# Design review of a minibinder against an AraC/XylS-type HTH protein

The target was the HTH araC/xylS-type domain-containing protein from Prauserella muralis.

Target sequence: MSAMIGKDCGQPAVVLRAVRLMERDPRLGTEKLNALLREAGVGRAVFDDEFALYVGMAPYEYLRVLRLSQVHAELAAARPERTRPEAVARRWGFRYGTAFVRWYSQQFAELPAQTLRG

Starting binder: MKSVAEIVEEFLEELEKQKSYEEGMRAVNRFFREERAASKEEIEEIYRRLNSEKIVRRLERYAEENMPDRYAQRFFLITLLLNLRNLYEAAQ

Here is the predicted structure of the unmutated complex.
């Protein structure tokens, strides 16, 4: 996991730490991120720029991607008769509707129901 | 029958034939669907191999060559490795 994100030599240590923290907690709140930045002595604007440079997306965007991947993982492991895709999506902070289903299918090349049924 | 080394190599070779995000993700989905039936010992070795620096670099190169932008490259790799983690955790 972290070896993939940290492959680029010279990536600032604070960005790597933030990535690892987000991967452990895809619902990471602003307070925990700000605490990390204060500890590292890094301003938020500098962090956002460096994060986007090395990760390829803004921190909030990355957290959304991590949560979306968790939805996919849960549906892939779930029992179809006991699971509703909308309930899984809502647990990870998404509104379930046409826009979500379109985004999901663009990312995973299948619909939520297809992931669930296998 | 097949060793885990062969299983992983066949997956990577099949993946490298896929020239779009969608095709690549379908290959990833097939692989992890199939390997859910593998033994705990096989899954642990798959996990170690796909997390190795050599294979992660190979996956990065594949994504760079075949995905339309940096977002898609990152998302593809993240999704693959999270599926791998989930496979591993389910076997525990």

All structures and binding outcomes here were computed, so they describe the predicted quality of an interface and rest on no experiment.

Round 1. E22I + V56F, made in the starting binder, was predicted to impair binding. Binder E22 had rested against target A109, whereas isoleucine only grazed that residue and its neighbours S105 and Q106. F56 kept the valine's contact with target M4, but binder L77 lost its own, perhaps displaced by the larger ring. The starting design remained the baseline.

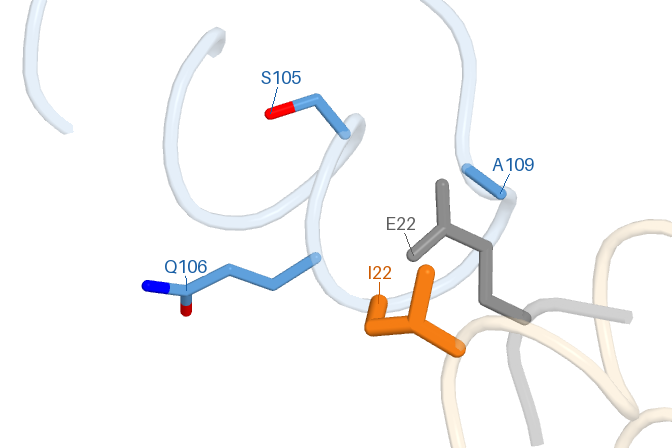
E22I is shown with target S105, Q106 and A109, with the old side chain in gray, the new one in orange and the target residues in blue. Only one of the repeated predictions is pictured each time, with dashes for its possible hydrogen bonds; the discussion ignores those that don't recur across predictions.

Round 2. With E22L + E60Q, predicted binding was reduced. Leucine exchanged the packing against target A109 for a marginal contact with target Q106. In binder helix 4, neutral Q60 gave up the salt bridge to target K7, a plausible part of the cost. Binder L77 and L82 also came away from target M4 and M1, respectively.

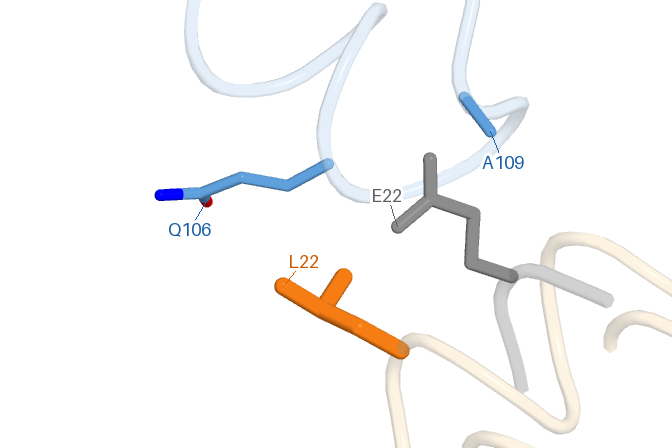
E22L is shown beside target Q106 and A109.

Round 3. M25H + E60Q + R70A was predicted to impair binding severely. No reliable bound arrangement emerged, so only the old contacts offered clues: binder M25 had lain against target F108, E60 had paired with target K7, and R70 had met target G56. A polar histidine may have suited the phenyl ring poorly, but its effect could not be separated from the others.

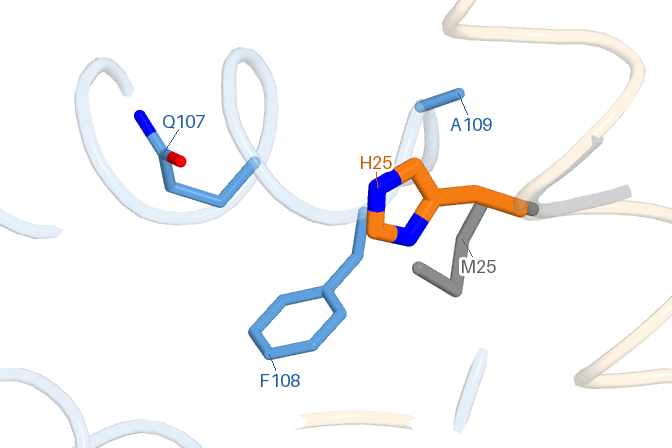
M25H is shown with target Q107, F108 and A109.

Round 4. Y71Q + N86H was predicted to improve binding greatly and became the baseline. In binder helix 5, H86 kept the asparagine's contact with target A73 and added packing and a hydrogen bond to target S69, a dual role that suits an imidazole ring. Q71 surrendered the tyrosine's contacts with target M57 and V65. Elsewhere, binder T79 gained packing and a hydrogen bond to target Q107, while binder R26 loosened from target A109. The contacts suggested histidine as the main contributor, although it was not tested alone.

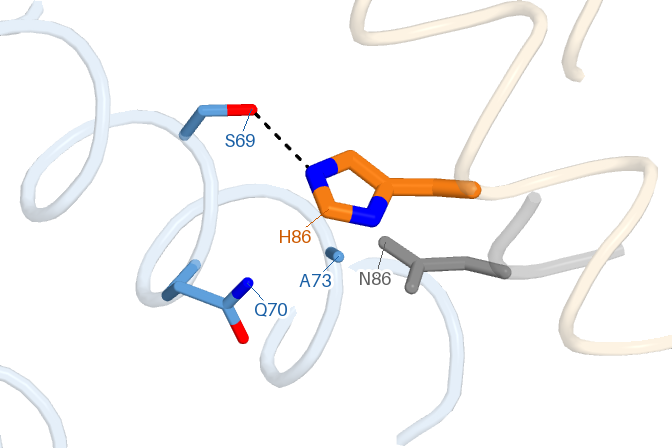
N86H is shown near target S69, Q70 and A73.

Round 5. E22R + E60D reduced predicted binding. R22 reached the backbone of target S105 with a hydrogen bond and settled against target A109. However, the shorter D60 lost an already faint contact with target K7, and binder R74 lost its hydrogen bond to the backbone of target Y54. These losses may have outweighed the arginine's new contacts.

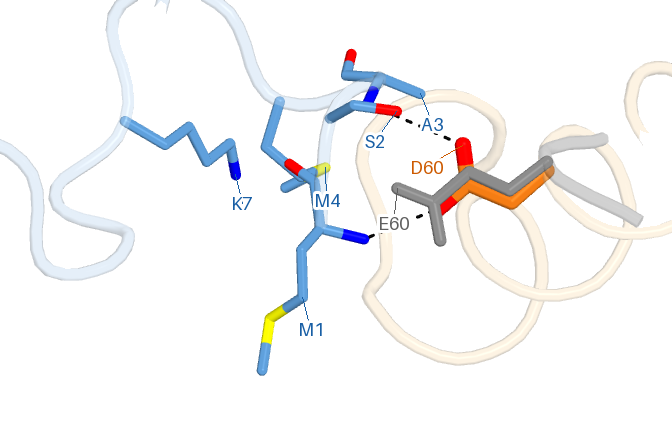
E60D is shown with target M1, S2, A3, M4 and K7.

Round 6. After R33N + R74P + N83D, predicted binding was sharply reduced, and the binder could not be placed with confidence. Binder R33 had formed a salt bridge with target E110, R74 had engaged target Y54 and V55, and N83 had skimmed target H72. Proline could not replace the arginine's hydrogen bond and may also have distorted helix 5, though any of the mutations could have contributed.

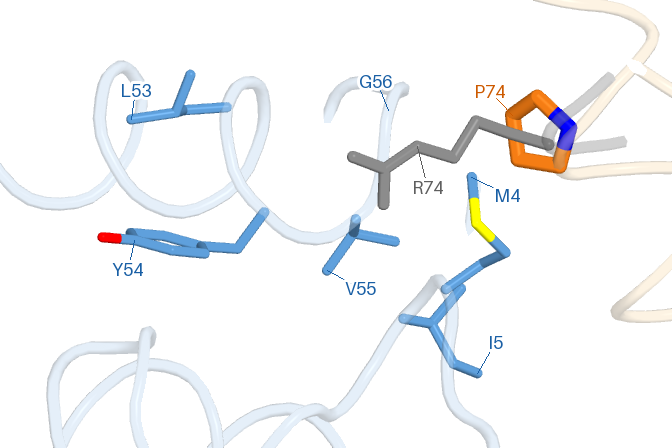
R74P is shown with the variant laid onto the earlier design's pose, near target M4, I5 and L53 to G56.

Round 7. Y21N + R26F was predicted to impair binding heavily, leaving no trustworthy model of the complex. Binder Y21, in helix 2, had both leaned on target Q107 and hydrogen-bonded to its backbone, while R26 had only brushed target A109. The tyrosine thus seemed the greater loss, since asparagine has neither its reach nor its flat aromatic surface.

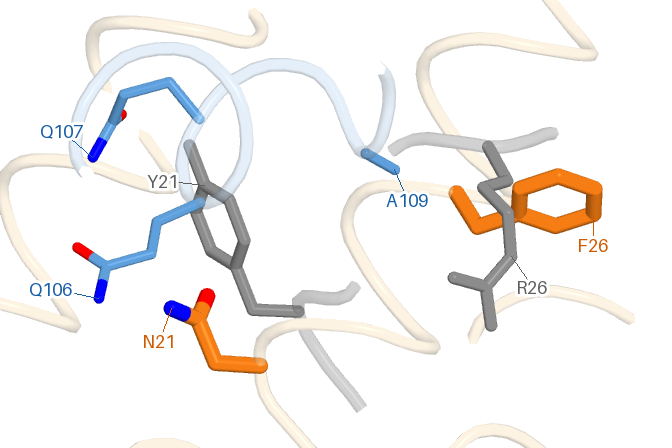
Y21N + R26F is shown with target Q106, Q107 and A109.

Round 8. Y21T + E60F left predicted binding far below the baseline. F60 found a hydrophobic partner in target M4, but the short T21 made no lasting contact with the target. Binder T79 also lost its hydrogen bond to target Q107, and binder M25 and R36 parted from target A109 and A76. The tyrosine may have helped to seat this whole side of the interface.

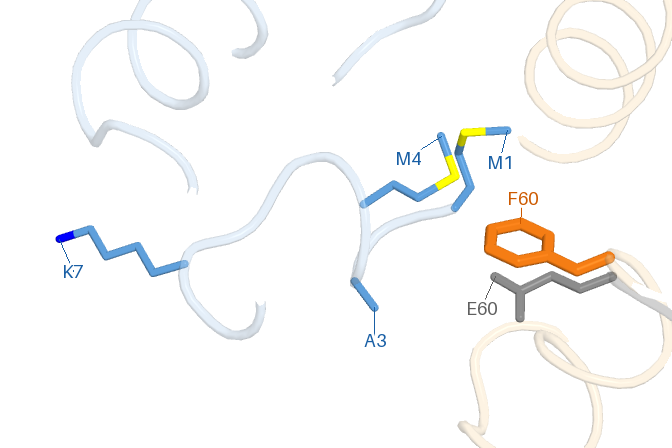
E60F is shown alongside target M1, A3, M4 and K7.

Round 9. E35Q + N83Q improved predicted binding, and both mutations were carried forward. Glutamine, one methylene longer than asparagine, turned a glancing approach to target H72 into real packing from binder position 83. Binder position 35 had no stable target contact before or after. The added reach was therefore the likelier explanation, though removing a negative charge could have mattered indirectly.

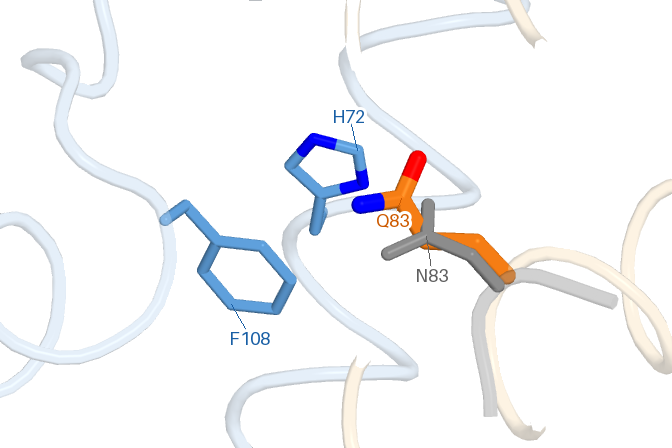
N83Q is shown with target H72 and F108.

Round 10. With Y21W + I78W, predicted binding was greatly reduced. W21 lay against target Q106 and Q107 but lacked the tyrosine's backbone hydrogen bond. W78 kept contact with target M1 and exchanged target Y62 for M4, while binder H86 lost its hydrogen bond to target S69. The bigger rings apparently found surface to cover at the expense of a more specific fit.

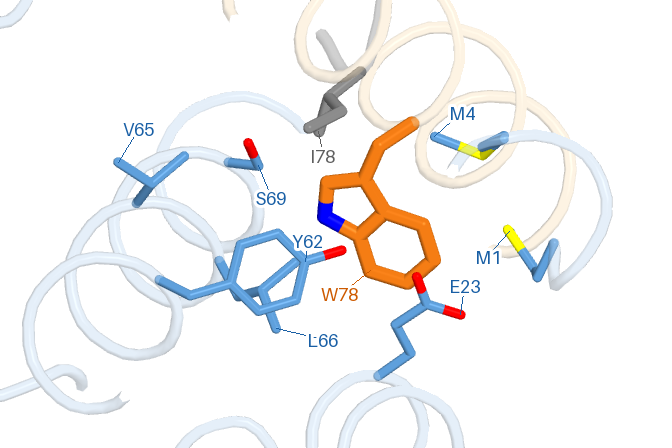
I78W is shown among target residues including M1, M4, Y62 and S69.

Round 11. R26E + Q71E + I78V left predicted binding essentially unchanged, and the baseline stood. V78 retained target Y62 while letting go of target M1, and E26 stayed at the fringe of target A109. E71 brought a like charge close to target E61. Binder E22 also lost its packing with target A109, and binder R74 its bond to target Y54. The contacts did not explain why all this cost so little.

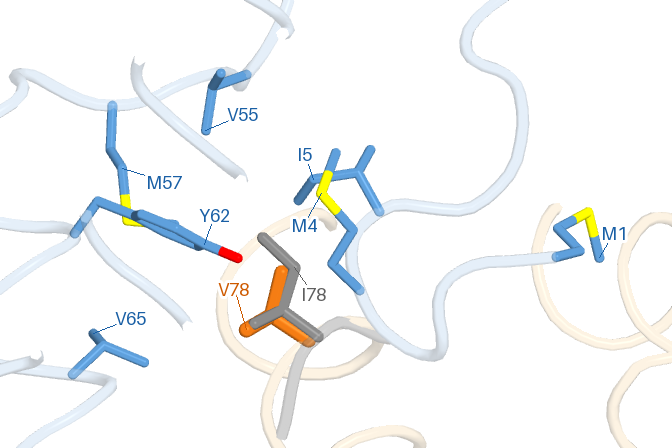
I78V is shown among target residues including M1, M4, Y62 and V65.

Round 12. Y21M + R26V + R36A was predicted to impair binding substantially. Methionine, lacking the hydroxyl, lost the backbone hydrogen bond and scarcely reached target Q107. Binder T79 disengaged from that same residue, and binder H86 stopped packing against target S69. A36 dropped a faint contact with target A76, and the closer fit of V26 to target A109 was evidently too little compensation.

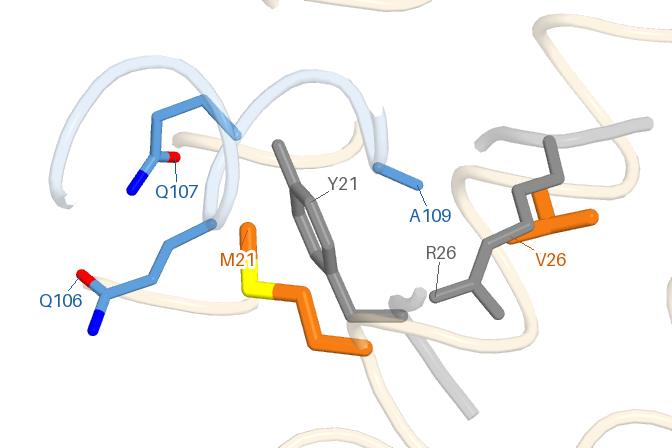
Y21M + R26V is shown beside target Q106, Q107 and A109.

Round 13. Under Y21T + Q71T + H86L, predicted binding fell steeply, and no dependable bound structure was obtained. The mutations removed the side chains through which binder Y21 and H86 had hydrogen-bonded to target Q107 and S69. These seemed likelier causes than the loss of Q71, which had made only slight contact with target G56 and E61.

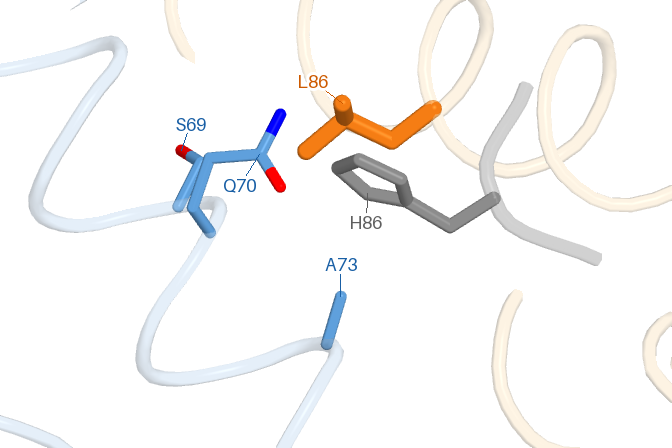
H86L is shown with target S69, Q70 and A73.

Round 14. Q71E + T79I made no appreciable difference to predicted binding and was not kept. Isoleucine, branched like threonine, preserved the packing against target Q107 and F108 without the hydrogen bond, suggesting that this bond was dispensable. E71 had no persistent target contact. Binder F75 gained a contact with target M57, which may have offset the loss of binder R74's bond to target Y54.

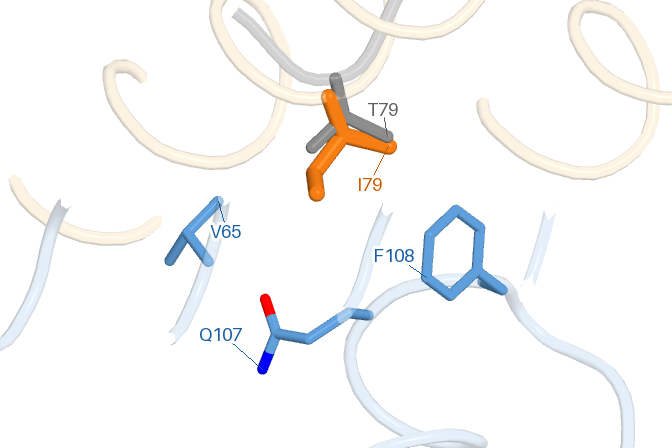
T79I is shown near target V65, Q107 and F108.

Round 15. With R70P + H86N, predicted binding was about the same, so the baseline was retained. P70 gave up only a marginal contact with target L53, and proline is often tolerated near the start of a helix. N86 hydrogen-bonded to target S69 and Q70 and still met target A73. That the original asparagine served about as well here weakened the case for crediting round 4 to histidine alone.

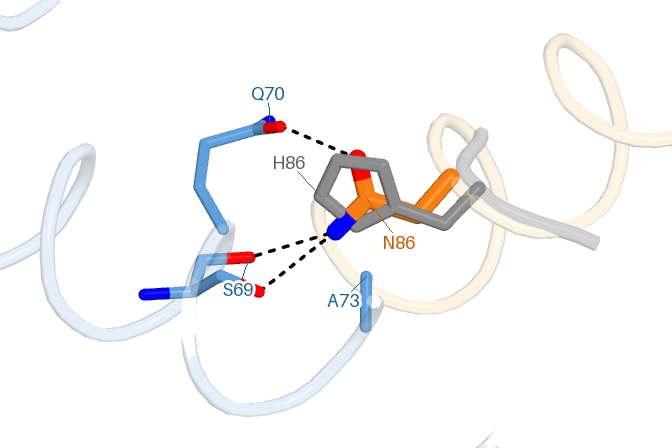
H86N is shown beside target S69, Q70 and A73.

Round 16. Y21H + R57Q was predicted to impair binding strongly. H21 bonded to the backbone of target Q106 instead of Q107 and lost the tyrosine's packing. Binder E22 and T79 also stopped packing against target A109 and Q107, respectively. Because binder position 57 had no settled target contact in either form, this was the clearest suggestion that Y21 itself mattered.

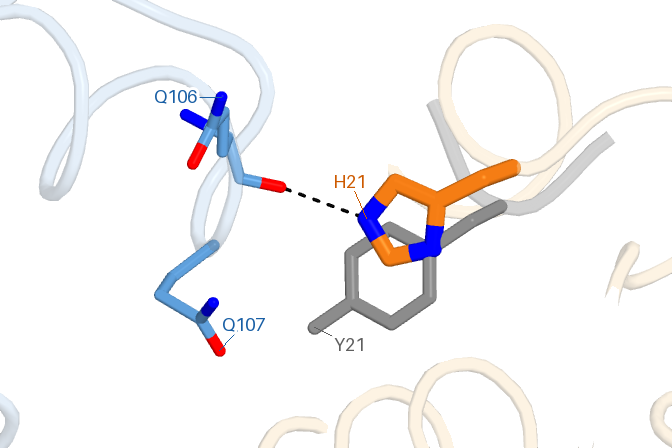
Y21H is shown with target Q106 and Q107.

Round 17. E64V + Q71Y + F75L was predicted to improve binding and became the baseline. The restored Y71 rested on target M57, where glutamine had merely skirted target G56 and E61. L75 kept the phenylalanine's contacts with target V65 and Q107 and also reached M57, while V64 made no regular target contact. Better hydrophobic cover of the methionine was a reasonable explanation, though no mutation was isolated.

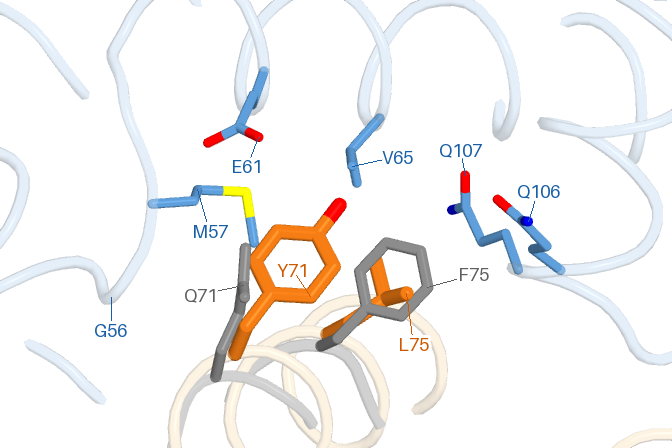
Q71Y + F75L is shown among target residues including M57, E61, V65 and Q107.

Round 18. E53P + L81N left predicted binding effectively level and was not adopted. P53 lost a tenuous contact with target K7, and N81 still lay against target M4 despite being polar. Binder R74 lost its bond to the backbone of target Y54, as it had without a net penalty in rounds 11 and 14.

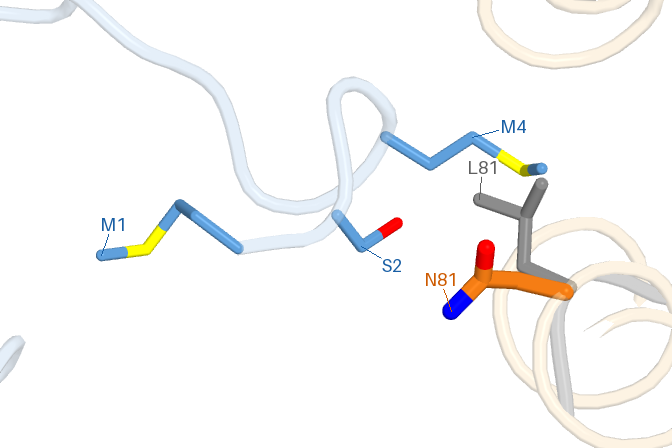
L81N is shown with target M1, S2 and M4.

The best design was the baseline from round 17, with a confidently modelled interface and predicted binding greatly improved over the start. It carried E35Q + E64V + F75L + N83Q + N86H, position 71 having returned to tyrosine.

Final binder: MKSVAEIVEEFLEELEKQKSYEEGMRAVNRFFREQRAASKEEIEEIYRRLNSEKIVRRLERYAVENMPDRYAQRLFLITLLLQLRHLYEAAQ

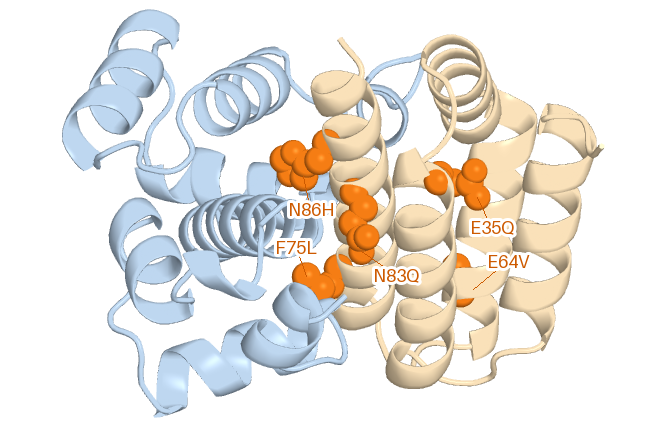
The whole final complex is shown with the target in pale blue, the binder in pale orange and the side chains that differ from the start as orange spheres.

On binder helix 2, the predictions favored tyrosine at position 21, packing against target Q107 and hydrogen-bonding to its backbone. Every variant with asparagine, threonine, tryptophan, methionine or histidine there fared much worse, although each carried other mutations. Nearby, binder E22 and M25 covered target A109, with M25 also against target F108 and binder N29 bonded to the F108 backbone.

On helix 5, they favored a largely hydrophobic face: Y71 and L75 over target M57, a modest branched residue at 78 against target Y62, threonine or isoleucine at 79 against target Q107 and F108, and leucines at 77 and 82, never varied, against target M4 and L66. Polar binder residues bordered it, with R74 bonding to the target backbone at Y54 and V55, Q83 reaching target H72, R85 pairing with target E23, and histidine or asparagine at 86 beside target S69 and A73.

The predictions argued most consistently against replacing binder Y21. With less certainty, since mutations always came in groups, they also disfavored replacing binder E22 or E60, or placing histidine at 25, proline at 74, tryptophan at 78 or leucine at 86.